# Shaping a nanobody against a Rap1a immunity protein domain

An aspartate sits on a helix among largely hydrophobic neighbors, offering a negative charge to an approaching binder. It belongs to the target, a Rap1a immunity protein domain-containing protein from Rhodobacterales.

Target sequence: MIRFLRISLLCGLLGYATAPFAQQISGNELLETCTSDNQVLAGFCVGYIIGYSEGAPWGVALAADNMPAETGTPDVNTLVGKVTGSCVPADASNDQLRDVVIKYMQENPASRHESARALIWRAYAAAFPCG

Starting nanobody (VHH): EVQLVESGGGVVQPGGSLRLSCAASGFTLSDLGSYWYRQAAGIERELIARIASNGYTAYVDSVKGRFTISRDNSENTMYLQMNSLRAEDTGLYYCAKLVSPGLGGFIEIWGQGTLVTVSS

Predicted structure:
């Protein structure tokens, strides 16, 4: 573990080998960043949530675009709602979305060990049902 | 400035051919699906062909085998090759592109259209 001893760059001493981390962050970890007074962690919280909010619809659009289908144009906005189970308002603010996710995680401590993206998905399905 | 500009329309006899072009500026044409629509007088605009970001193509039955959609990513331009044209192909042809302006969902942007007239 060659370069890891470059002290300040690397972590360290003994057990800080570069083990691969295949896990996503958990709801507990995300909630910790979302409720932190540290601006870097608070920024991470909002960035993660907005990354999900933009990324999930984009993934649905790519799937609809690249799969064999009839020639009708898929109504991608309706498809996103159907696939994700939520219809997030176009004018929802970042702070509103953050608050929705925090509330859900605080109200559901038993599932907080699960992946953060799954909890955001459930939070949005509960808060923004497609009517 | 996000823009689509169609060209290549004109007057052609039945059985003839035309090639339409749709040049995109201000965004990358291959990111999501790109479409050709047509509108005949007195009817609603209809999708006739699409090309996906991965190159998959699909057509409505009325043009299948006669029309070919294609894309040149280096020129940021898509094409519609129209062969064996018929009188019922007469109409205004539009290119359209699906884009995402962020959390505002997905919208289609449109060109101004190019007229194709098939008449003897």
């Amino acid at each position: 573990m060659i370069r890891f001893l470059r002290i300040s760059l690397l972590c360290g001493l003994l057990g800080y080998a570069t083990a691969p981390f295949a896990q996503q962050i958990s709801g507990n970890e995300l909630l910790e960043t979302c409720t932190s007074d540290n601006q870097v962690l608070a920024g991470f919280c909002v960035g993660y949530i907005i990354g999900y909010s933009e990324g999930a619809p984009w993934g649905v659009a790519l799937a609809a675009d690249n799969m064999p289908a009839e020639t009708g144009t898929p109504d991608v906005n309706t498809l996103v709602g159907k696939v994700t189970g939520s219809c997030v308002p176009a004018d929802a603010s970042n702070d509103q979305l953050r608050d929705v996710v925090i509330k859900y995680m605080q109200e559901n401590p038993a599932s907080r060990h699960e992946s953060a993206r799954a909890l955001i998905w459930r939070a949005y399905a509960a808060a923004f049902p497609c009517g | 400035e996000v823009q689509l500009v169609e060209s290549g329309g004109g007057v052609v006899q039945p059985g003839g051919s035309l090639r339409l072009s749709c040049a995109a500026s201000g965004f990358t044409l291959s990111d999501l699906g790109s479409y050709w629509y047509r509108q005949a007088a007195g009817i609603e605009r209809e999708l006739i062909a699409r090309i996906a970001s991965n190159g998959y193509t699909a057509y409505v039955d009325s043009v299948k085998g006669r029309f070919t959609i294609s894309r040149d990513n280096s020129e940021n331009t898509m094409y519609l090759q129209m062969n064996s044209l018929r009188a019922e192909d007469t109409g205004l042809y539009y290119c359209a592109k699906l884009v995402s302006p962020g959390l505002g969902g997905f919208i289609e942007i449109w060109g101004q259209g190019t007229l194709v007239t098939v008449s003897s």

Numbering is sequential along each chain, not by an antibody scheme. All structures and binding effects here are computed, and confirming them would take experiments.

That aspartate, target Asp65, initially meets binder Gly33 in the CDR1 loop and Arg50, Ala52 and Ser53 in CDR2. Binder Leu32 and, from CDR3, Phe106 rest against target Trp58 and Ala61. Each design mutates the incumbent, the best binder so far, and is compared with it.

## Design 1

If we swap in tyrosine 35 to histidine and glycine 105 to proline, does the binder hold the target any differently?

Prediction: Not really; the modelled hold is about the same, and the starting nanobody stays.

Binder Pro105 rests on target Ala90, where glycine only grazed target Asn77. Meanwhile, binder His35 loses tyrosine's contact with target Thr73, and binder Tyr37 loses its hydrogen bond there. Gains and losses may cancel.

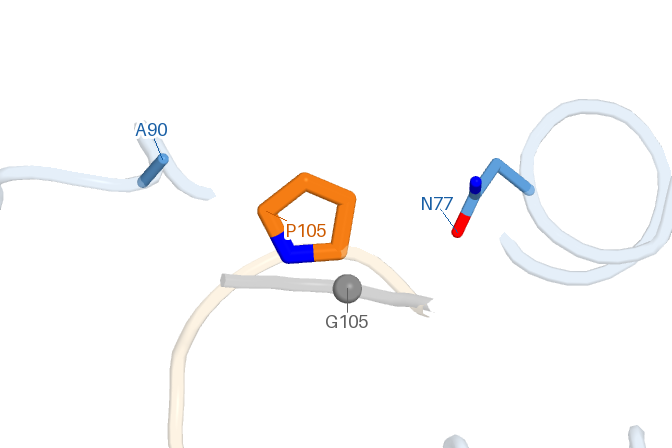
Glycine 105 to proline, with the old residue gray, the new one orange, and target Asn77 and Ala90 blue. The close-ups each come from a single predicted structure, whose polar contacts are dashed; the text follows the consensus of the predictions, so the two can differ.

## Design 2

Is glycine 105 to histidine expected to enhance or reduce affinity?

Prediction: It is expected to enhance affinity, and this design becomes the incumbent.

Binder His105 hydrogen bonds to the backbone of target Val88 and lies against Pro89 and Ala90. Its polar ring apparently suits this target loop, supplying both a bonding group and a packing surface that glycine lacks.

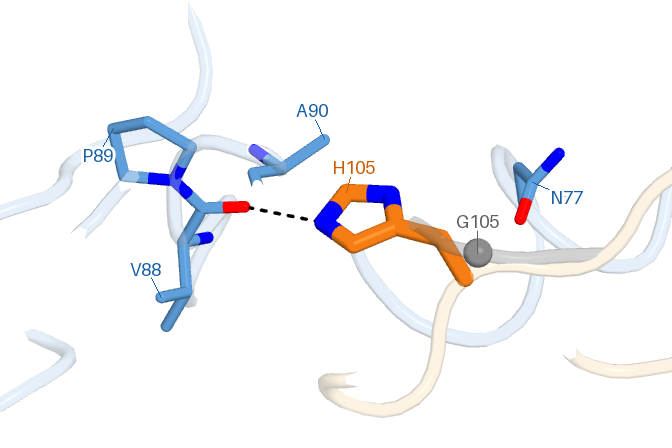
Glycine 105 to histidine, with target Asn77, Val88, Pro89 and Ala90.

## Design 3

Do leucine 32 to lysine and asparagine 54 to leucine weaken or strengthen the binder's grip?

Prediction: They greatly weaken the computed grip, so the incumbent stays.

Binder Lys32 still touches target Trp58 but gives up Ala61 and Leu62, a hydrophobic patch probably ill suited to a charge. Binder Leu54 stays against target Asn66, but the backbone hydrogen bond disappears. Either mutation could account for the decline.

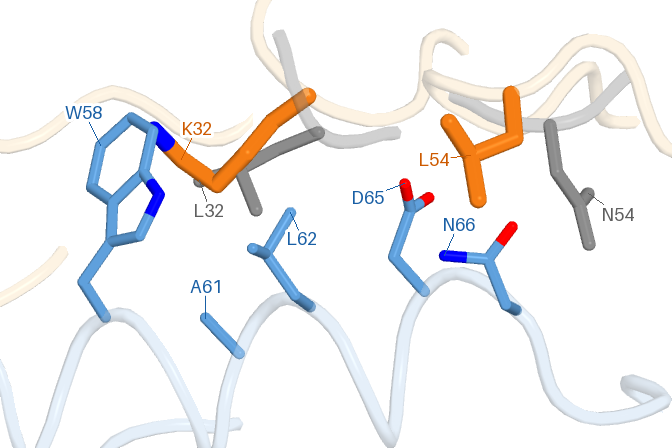
Leucine 32 to lysine and asparagine 54 to leucine, with target Trp58, Ala61, Leu62, Asp65 and Asn66.

## Design 4

Would you keep or drop arginine 50 to valine with leucine 103 to asparagine?

Prediction: Drop the pair; predicted binding suffers.

Binder Arg50 forms a salt bridge with target Asp65 and hydrogen bonds to the backbone of Asp65 and Met67; valine makes no lasting contact. Binder Asn103 bonds to the backbone of target Ala90 and Ala92, which leucine only brushed. Losing the arginine plausibly outweighs that gain.

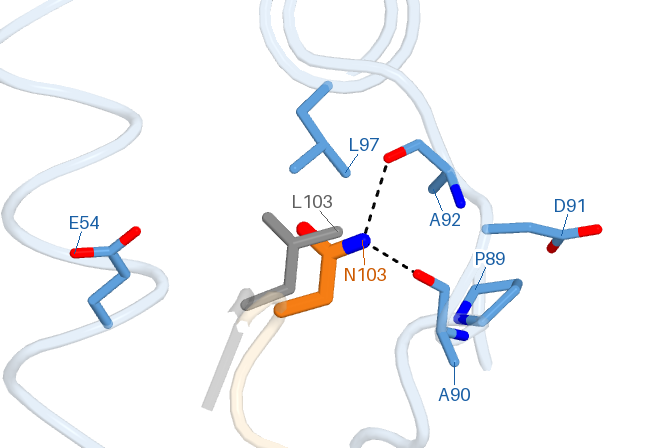
Leucine 103 to asparagine, with target Pro89, Ala90, Ala92 and Leu97.

## Design 5

If we swap in serine 53 to leucine and leucine 103 to arginine, does the hold change?

Prediction: Yes, the modelled binder holds on better, and both mutations join the incumbent.

Binder Leu53 trades serine's hydrogen bonds to target Asp65 and Asn66 for hydrophobic contact with Trp58 and Leu62. Binder Arg103 lies along target Val88, Ala90, Ala92 and Leu97, bonding to Asn94 and the Ala92 backbone. Its long stem and polar tip seem to match this mixed surface. Elsewhere, binder Tyr35 gains a hydrogen bond to target Asp65 as binder Arg50 loses its salt bridge. Neither mutation can take sole credit.

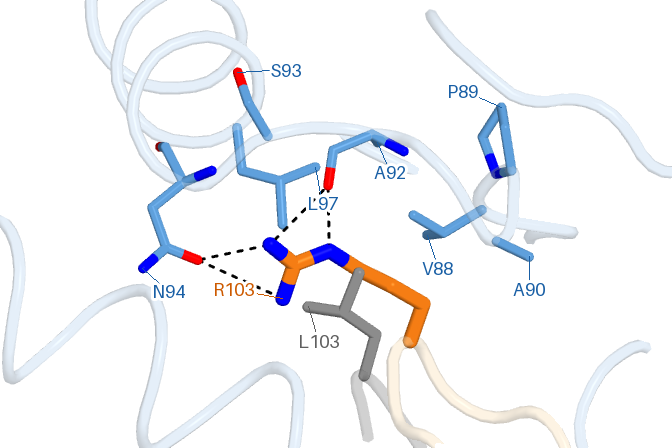
Leucine 103 to arginine, with target Val88, Ala90, Ala92, Asn94 and Leu97.

## Design 6

Is arginine 50 to glycine with leucine 53 to glutamine expected to enhance or reduce affinity?

Prediction: The pair is expected to reduce it and is not carried forward.

Binder Gly50 forfeits arginine's hydrogen bonds to the target backbone at Asp65, Met67, Pro68 and Gly72. Binder Gln53 bonds to target Asp65 and Asn66 but leaves Trp58. The restored polar contacts apparently cannot cover these losses.

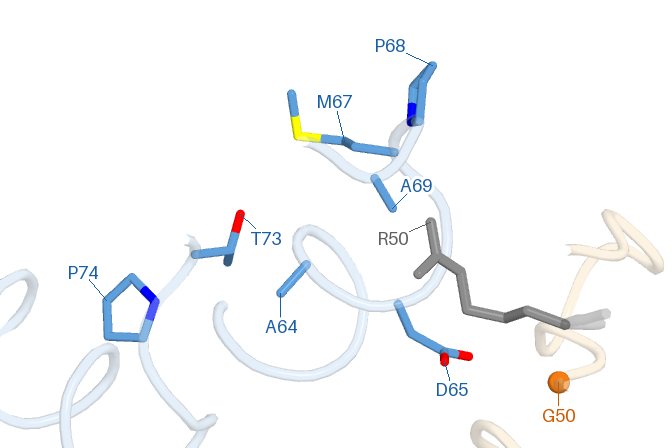
Arginine 50 to glycine, with target Asp65, Met67 and Pro68.

## Design 7

Do aspartate 31 to threonine and histidine 105 to arginine weaken or strengthen the grip?

Prediction: They weaken the modelled grip, and the incumbent stands.

Binder Arg105 reproduces histidine's contacts with target Val88 and Ala90. Binder Thr31, however, only skims target Trp58, to which aspartate hydrogen bonded, and binder Leu53 also leaves that ring. This points toward position 31, though the mutations are not tested separately.

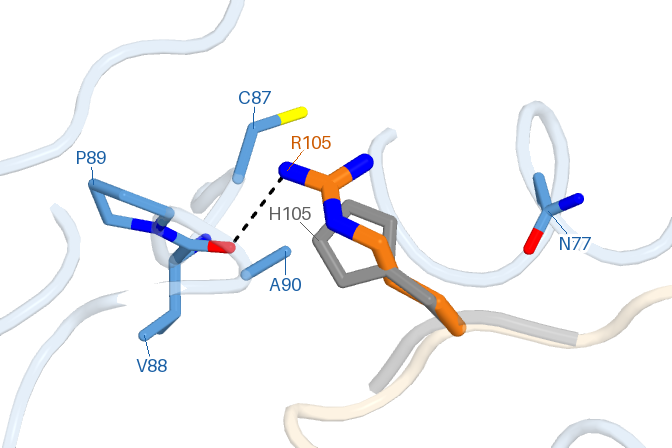
Histidine 105 to arginine, with target Asn77, Val88, Pro89 and Ala90.

## Design 8

Would you keep or drop alanine 52 to serine?

Prediction: Drop it; computed binding suffers.

Binder Ser52 stays against target Asp65 and adds a hydrogen bond to Asn66. Yet the bonds from binder Tyr35 to target Asp65 and from binder Arg50 to the target Pro68 backbone disappear. The added hydroxyl may unsettle the surrounding network.

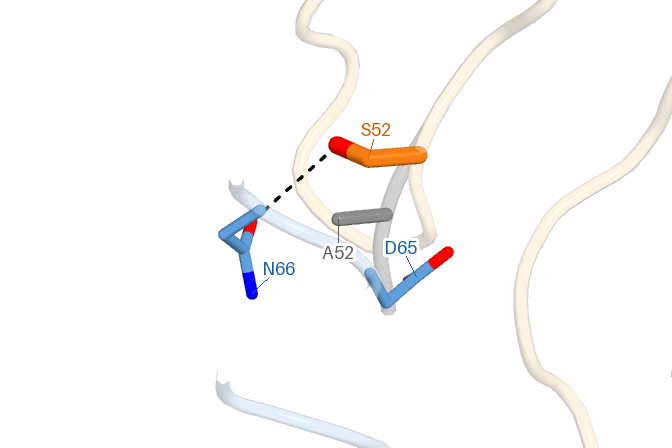
Alanine 52 to serine, with target Asp65 and Asn66.

## Design 9

If we swap in arginine 103 to glycine, does the binder hold on any differently?

Prediction: Yes, its predicted hold is far weaker, so arginine stays.

Binder Gly103 only grazes target Ser53 and Glu54. Arginine's packing and its hydrogen bonds to target Ala92 and Asn94 are gone, and binder Leu53 slips off target Trp58 and Leu62. This single mutation suggests that the arginine steadies the wider interface.

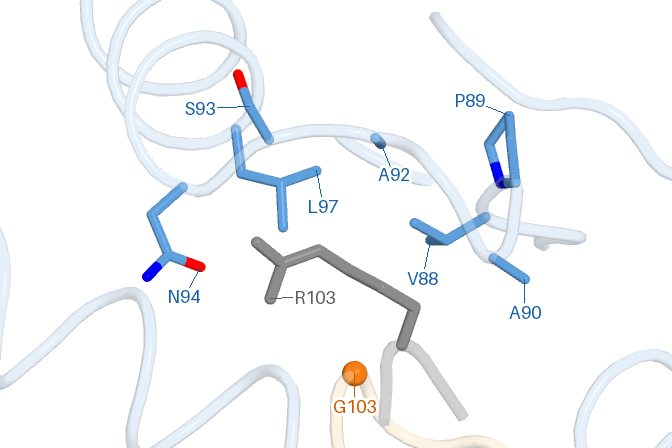
Arginine 103 to glycine, with target Val88, Ala90, Ala92, Asn94 and Leu97.

## Design 10

Is tyrosine 35 to phenylalanine with alanine 58 to threonine expected to enhance or reduce affinity?

Prediction: Reduced affinity is expected, leaving the incumbent in place.

Binder Phe35 lacks the hydroxyl that bonded to target Asp65, and binder Thr58 loses alanine's contact with target Ala69. Either loss could matter. Binder Arg50 regains its salt bridge, so that interaction alone does not guarantee a better design.

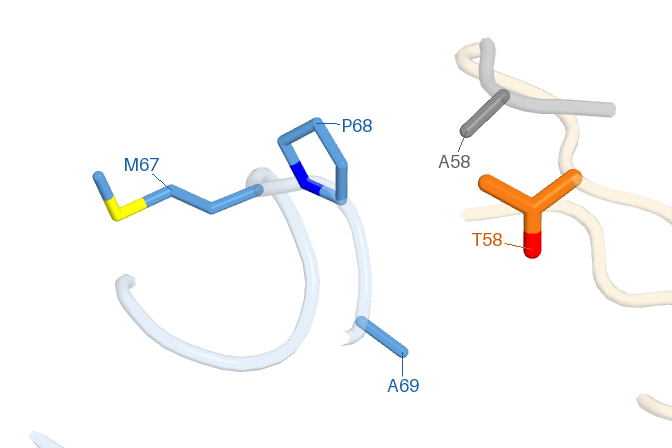
Alanine 58 to threonine, with target Met67, Pro68 and Ala69.

## Design 11

Does arginine 50 to phenylalanine weaken or strengthen the grip?

Prediction: It sharply weakens the predicted grip and is discarded.

The complex cannot be modelled reliably, so the new contacts are unknown. A likely cause is that a bulky, nonpolar ring cannot donate the hydrogen bonds that binder Arg50 offers the target backbone.

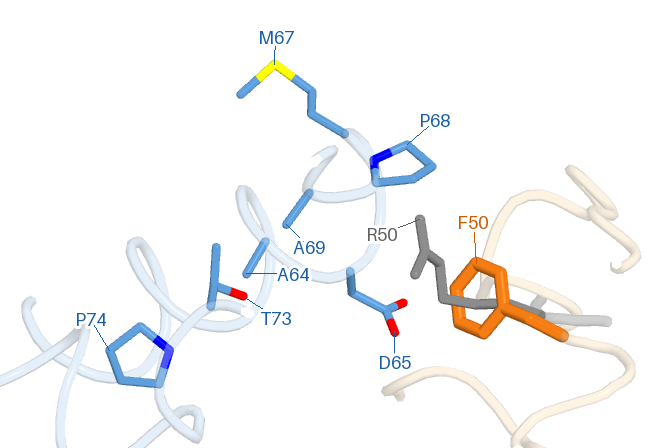
Arginine 50 to phenylalanine, with target Asp65, Met67 and Pro68.

## Design 12

Would you keep or drop glutamate 108 to isoleucine?

Prediction: Keep it; predicted binding improves, making this the incumbent.

Neither side chain at binder position 108, in CDR3, touches the target consistently. The contacts do not explain the gain.

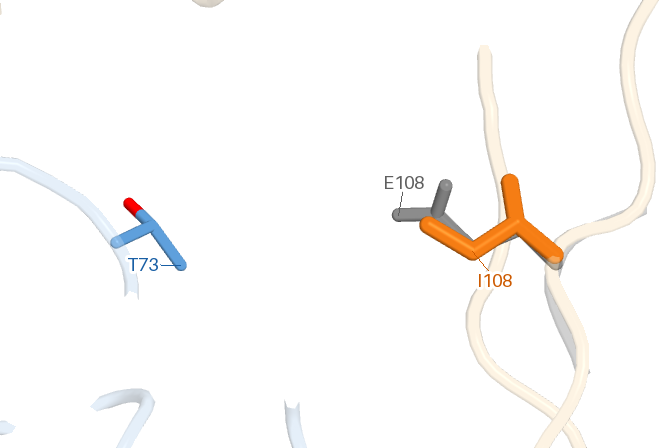
Glutamate 108 to isoleucine, with target Thr73.

## Design 13

If we swap in serine 30 to aspartate and proline 101 to leucine, does the hold change?

Prediction: Yes, the computed hold improves, and both mutations enter the incumbent.

Binder positions 30, in CDR1, and 101, in CDR3, make no lasting target contact before or after. Binder Arg50 gains packing against target Asp65. Altered loop shape might contribute, but the contacts offer no direct explanation.

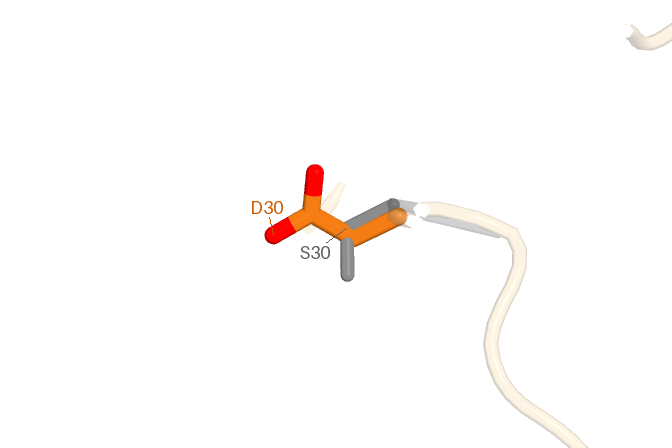
Serine 30 to aspartate, with no target residue near enough to be drawn.

## Design 14

Is arginine 50 to lysine with tyrosine 56 to phenylalanine expected to enhance or reduce affinity?

Prediction: It is expected to do neither, so the incumbent remains.

Binder Lys50 bonds to the backbone of target Ala64 and Met67 and still rests on Asp65. Unlike valine, glycine or phenylalanine, it is a long, positive hydrogen bond donor, which probably lets it stand in for arginine. Binder Phe56 keeps tyrosine's contacts with target Asn66 and Met67, suggesting that the ring suffices.

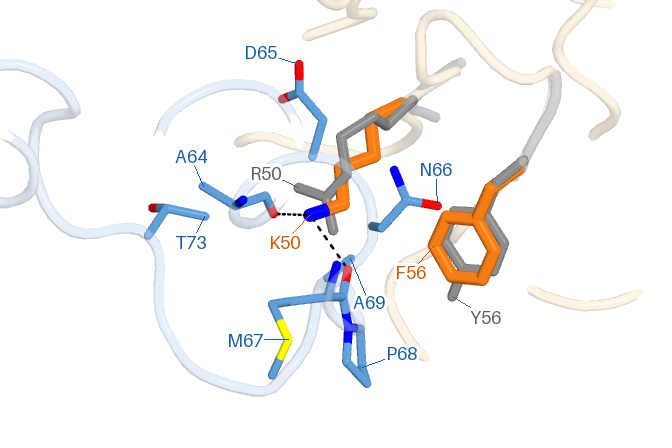
Arginine 50 to lysine and tyrosine 56 to phenylalanine, with target Ala64, Asp65, Asn66 and Met67.

## Design 15

Does glycine 33 to threonine weaken or strengthen the grip?

Prediction: It greatly weakens the modelled grip, so glycine stays.

Binder Gly33 bonds to target Asp65 through its backbone. Threonine also bonds to that aspartate and presses against it, but binder Tyr35 loses its packing there, while binder Asn54 loses its hydrogen bond and Tyr56 its packing with target Asn66. The added bulk probably crowds a close fit.

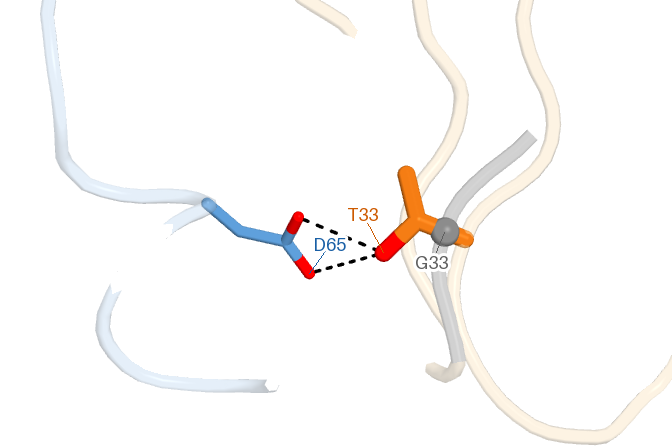
Glycine 33 to threonine, with target Asp65.

## Design 16

Would you keep or drop leucine 32 to tyrosine with tyrosine 56 to histidine?

Prediction: Drop the pair; predicted binding suffers.

Binder Tyr32 keeps target Trp58 and adds Ala61, but binder Leu53 loses target Leu62. Binder His56 retains target Asn66 while losing Met67. Crowding at position 32 or the smaller, more polar ring at 56 could be responsible.

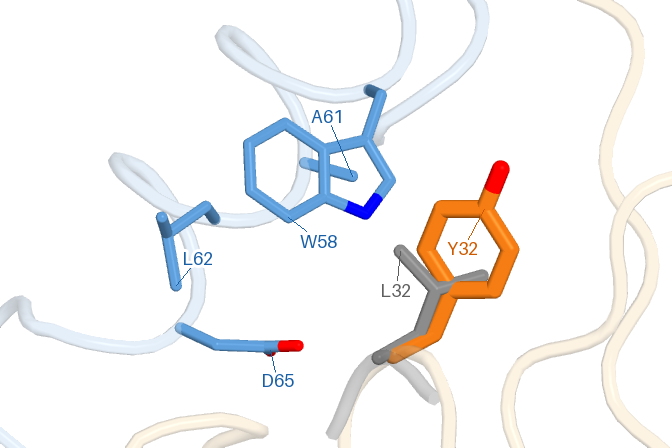
Leucine 32 to tyrosine, with target Trp58, Ala61, Leu62 and Asp65.

## What this target wants from a binder

Design 13 is the best overall, with a confidently modelled interface and far better predicted binding than the start. It carries serine 30 to aspartate, serine 53 to leucine, proline 101 to leucine, leucine 103 to arginine, glycine 105 to histidine and glutamate 108 to isoleucine.

Final sequence: EVQLVESGGGVVQPGGSLRLSCAASGFTLDDLGSYWYRQAAGIERELIARIALNGYTAYVDSVKGRFTISRDNSENTMYLQMNSLRAEDTGLYYCAKLVSLGRGHFIIIWGQGTLVTVSS

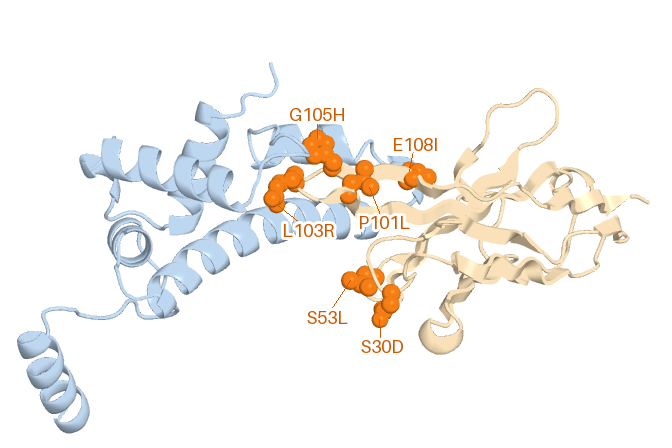
The whole final complex, with the target pale blue, the binder pale orange and side chains that differ from the start as orange spheres.

Around target Asp65, the predictions favor a close polar fit: small binder residues at Gly33 and Ala52, probably the hydroxyl of Tyr35, and a long, positive donor at position 50 to reach the target backbone. Alongside, binder Asn54 bonds to target Asn66, and an aromatic ring at binder position 56 covers target Asn66 and Met67.

On the target's hydrophobic helical surface, the favored design sets binder Leu32 and Leu53 against target Trp58, with binder Asp31 supplying a hydrogen bond. Binder Leu98 and Phe106 cover target Val76, though neither is varied. Along target Val88 to Leu97, the predictions favor side chains that both pack and hydrogen bond, as binder Arg103 and His105 do.

The predictions argue against removing the binder's side chain at 103, losing the donor at 50, or enlarging 33 or 52, and less certainly against charge or extra bulk at 32. Above all, they favor new contacts that leave the network around target Asp65 well supported.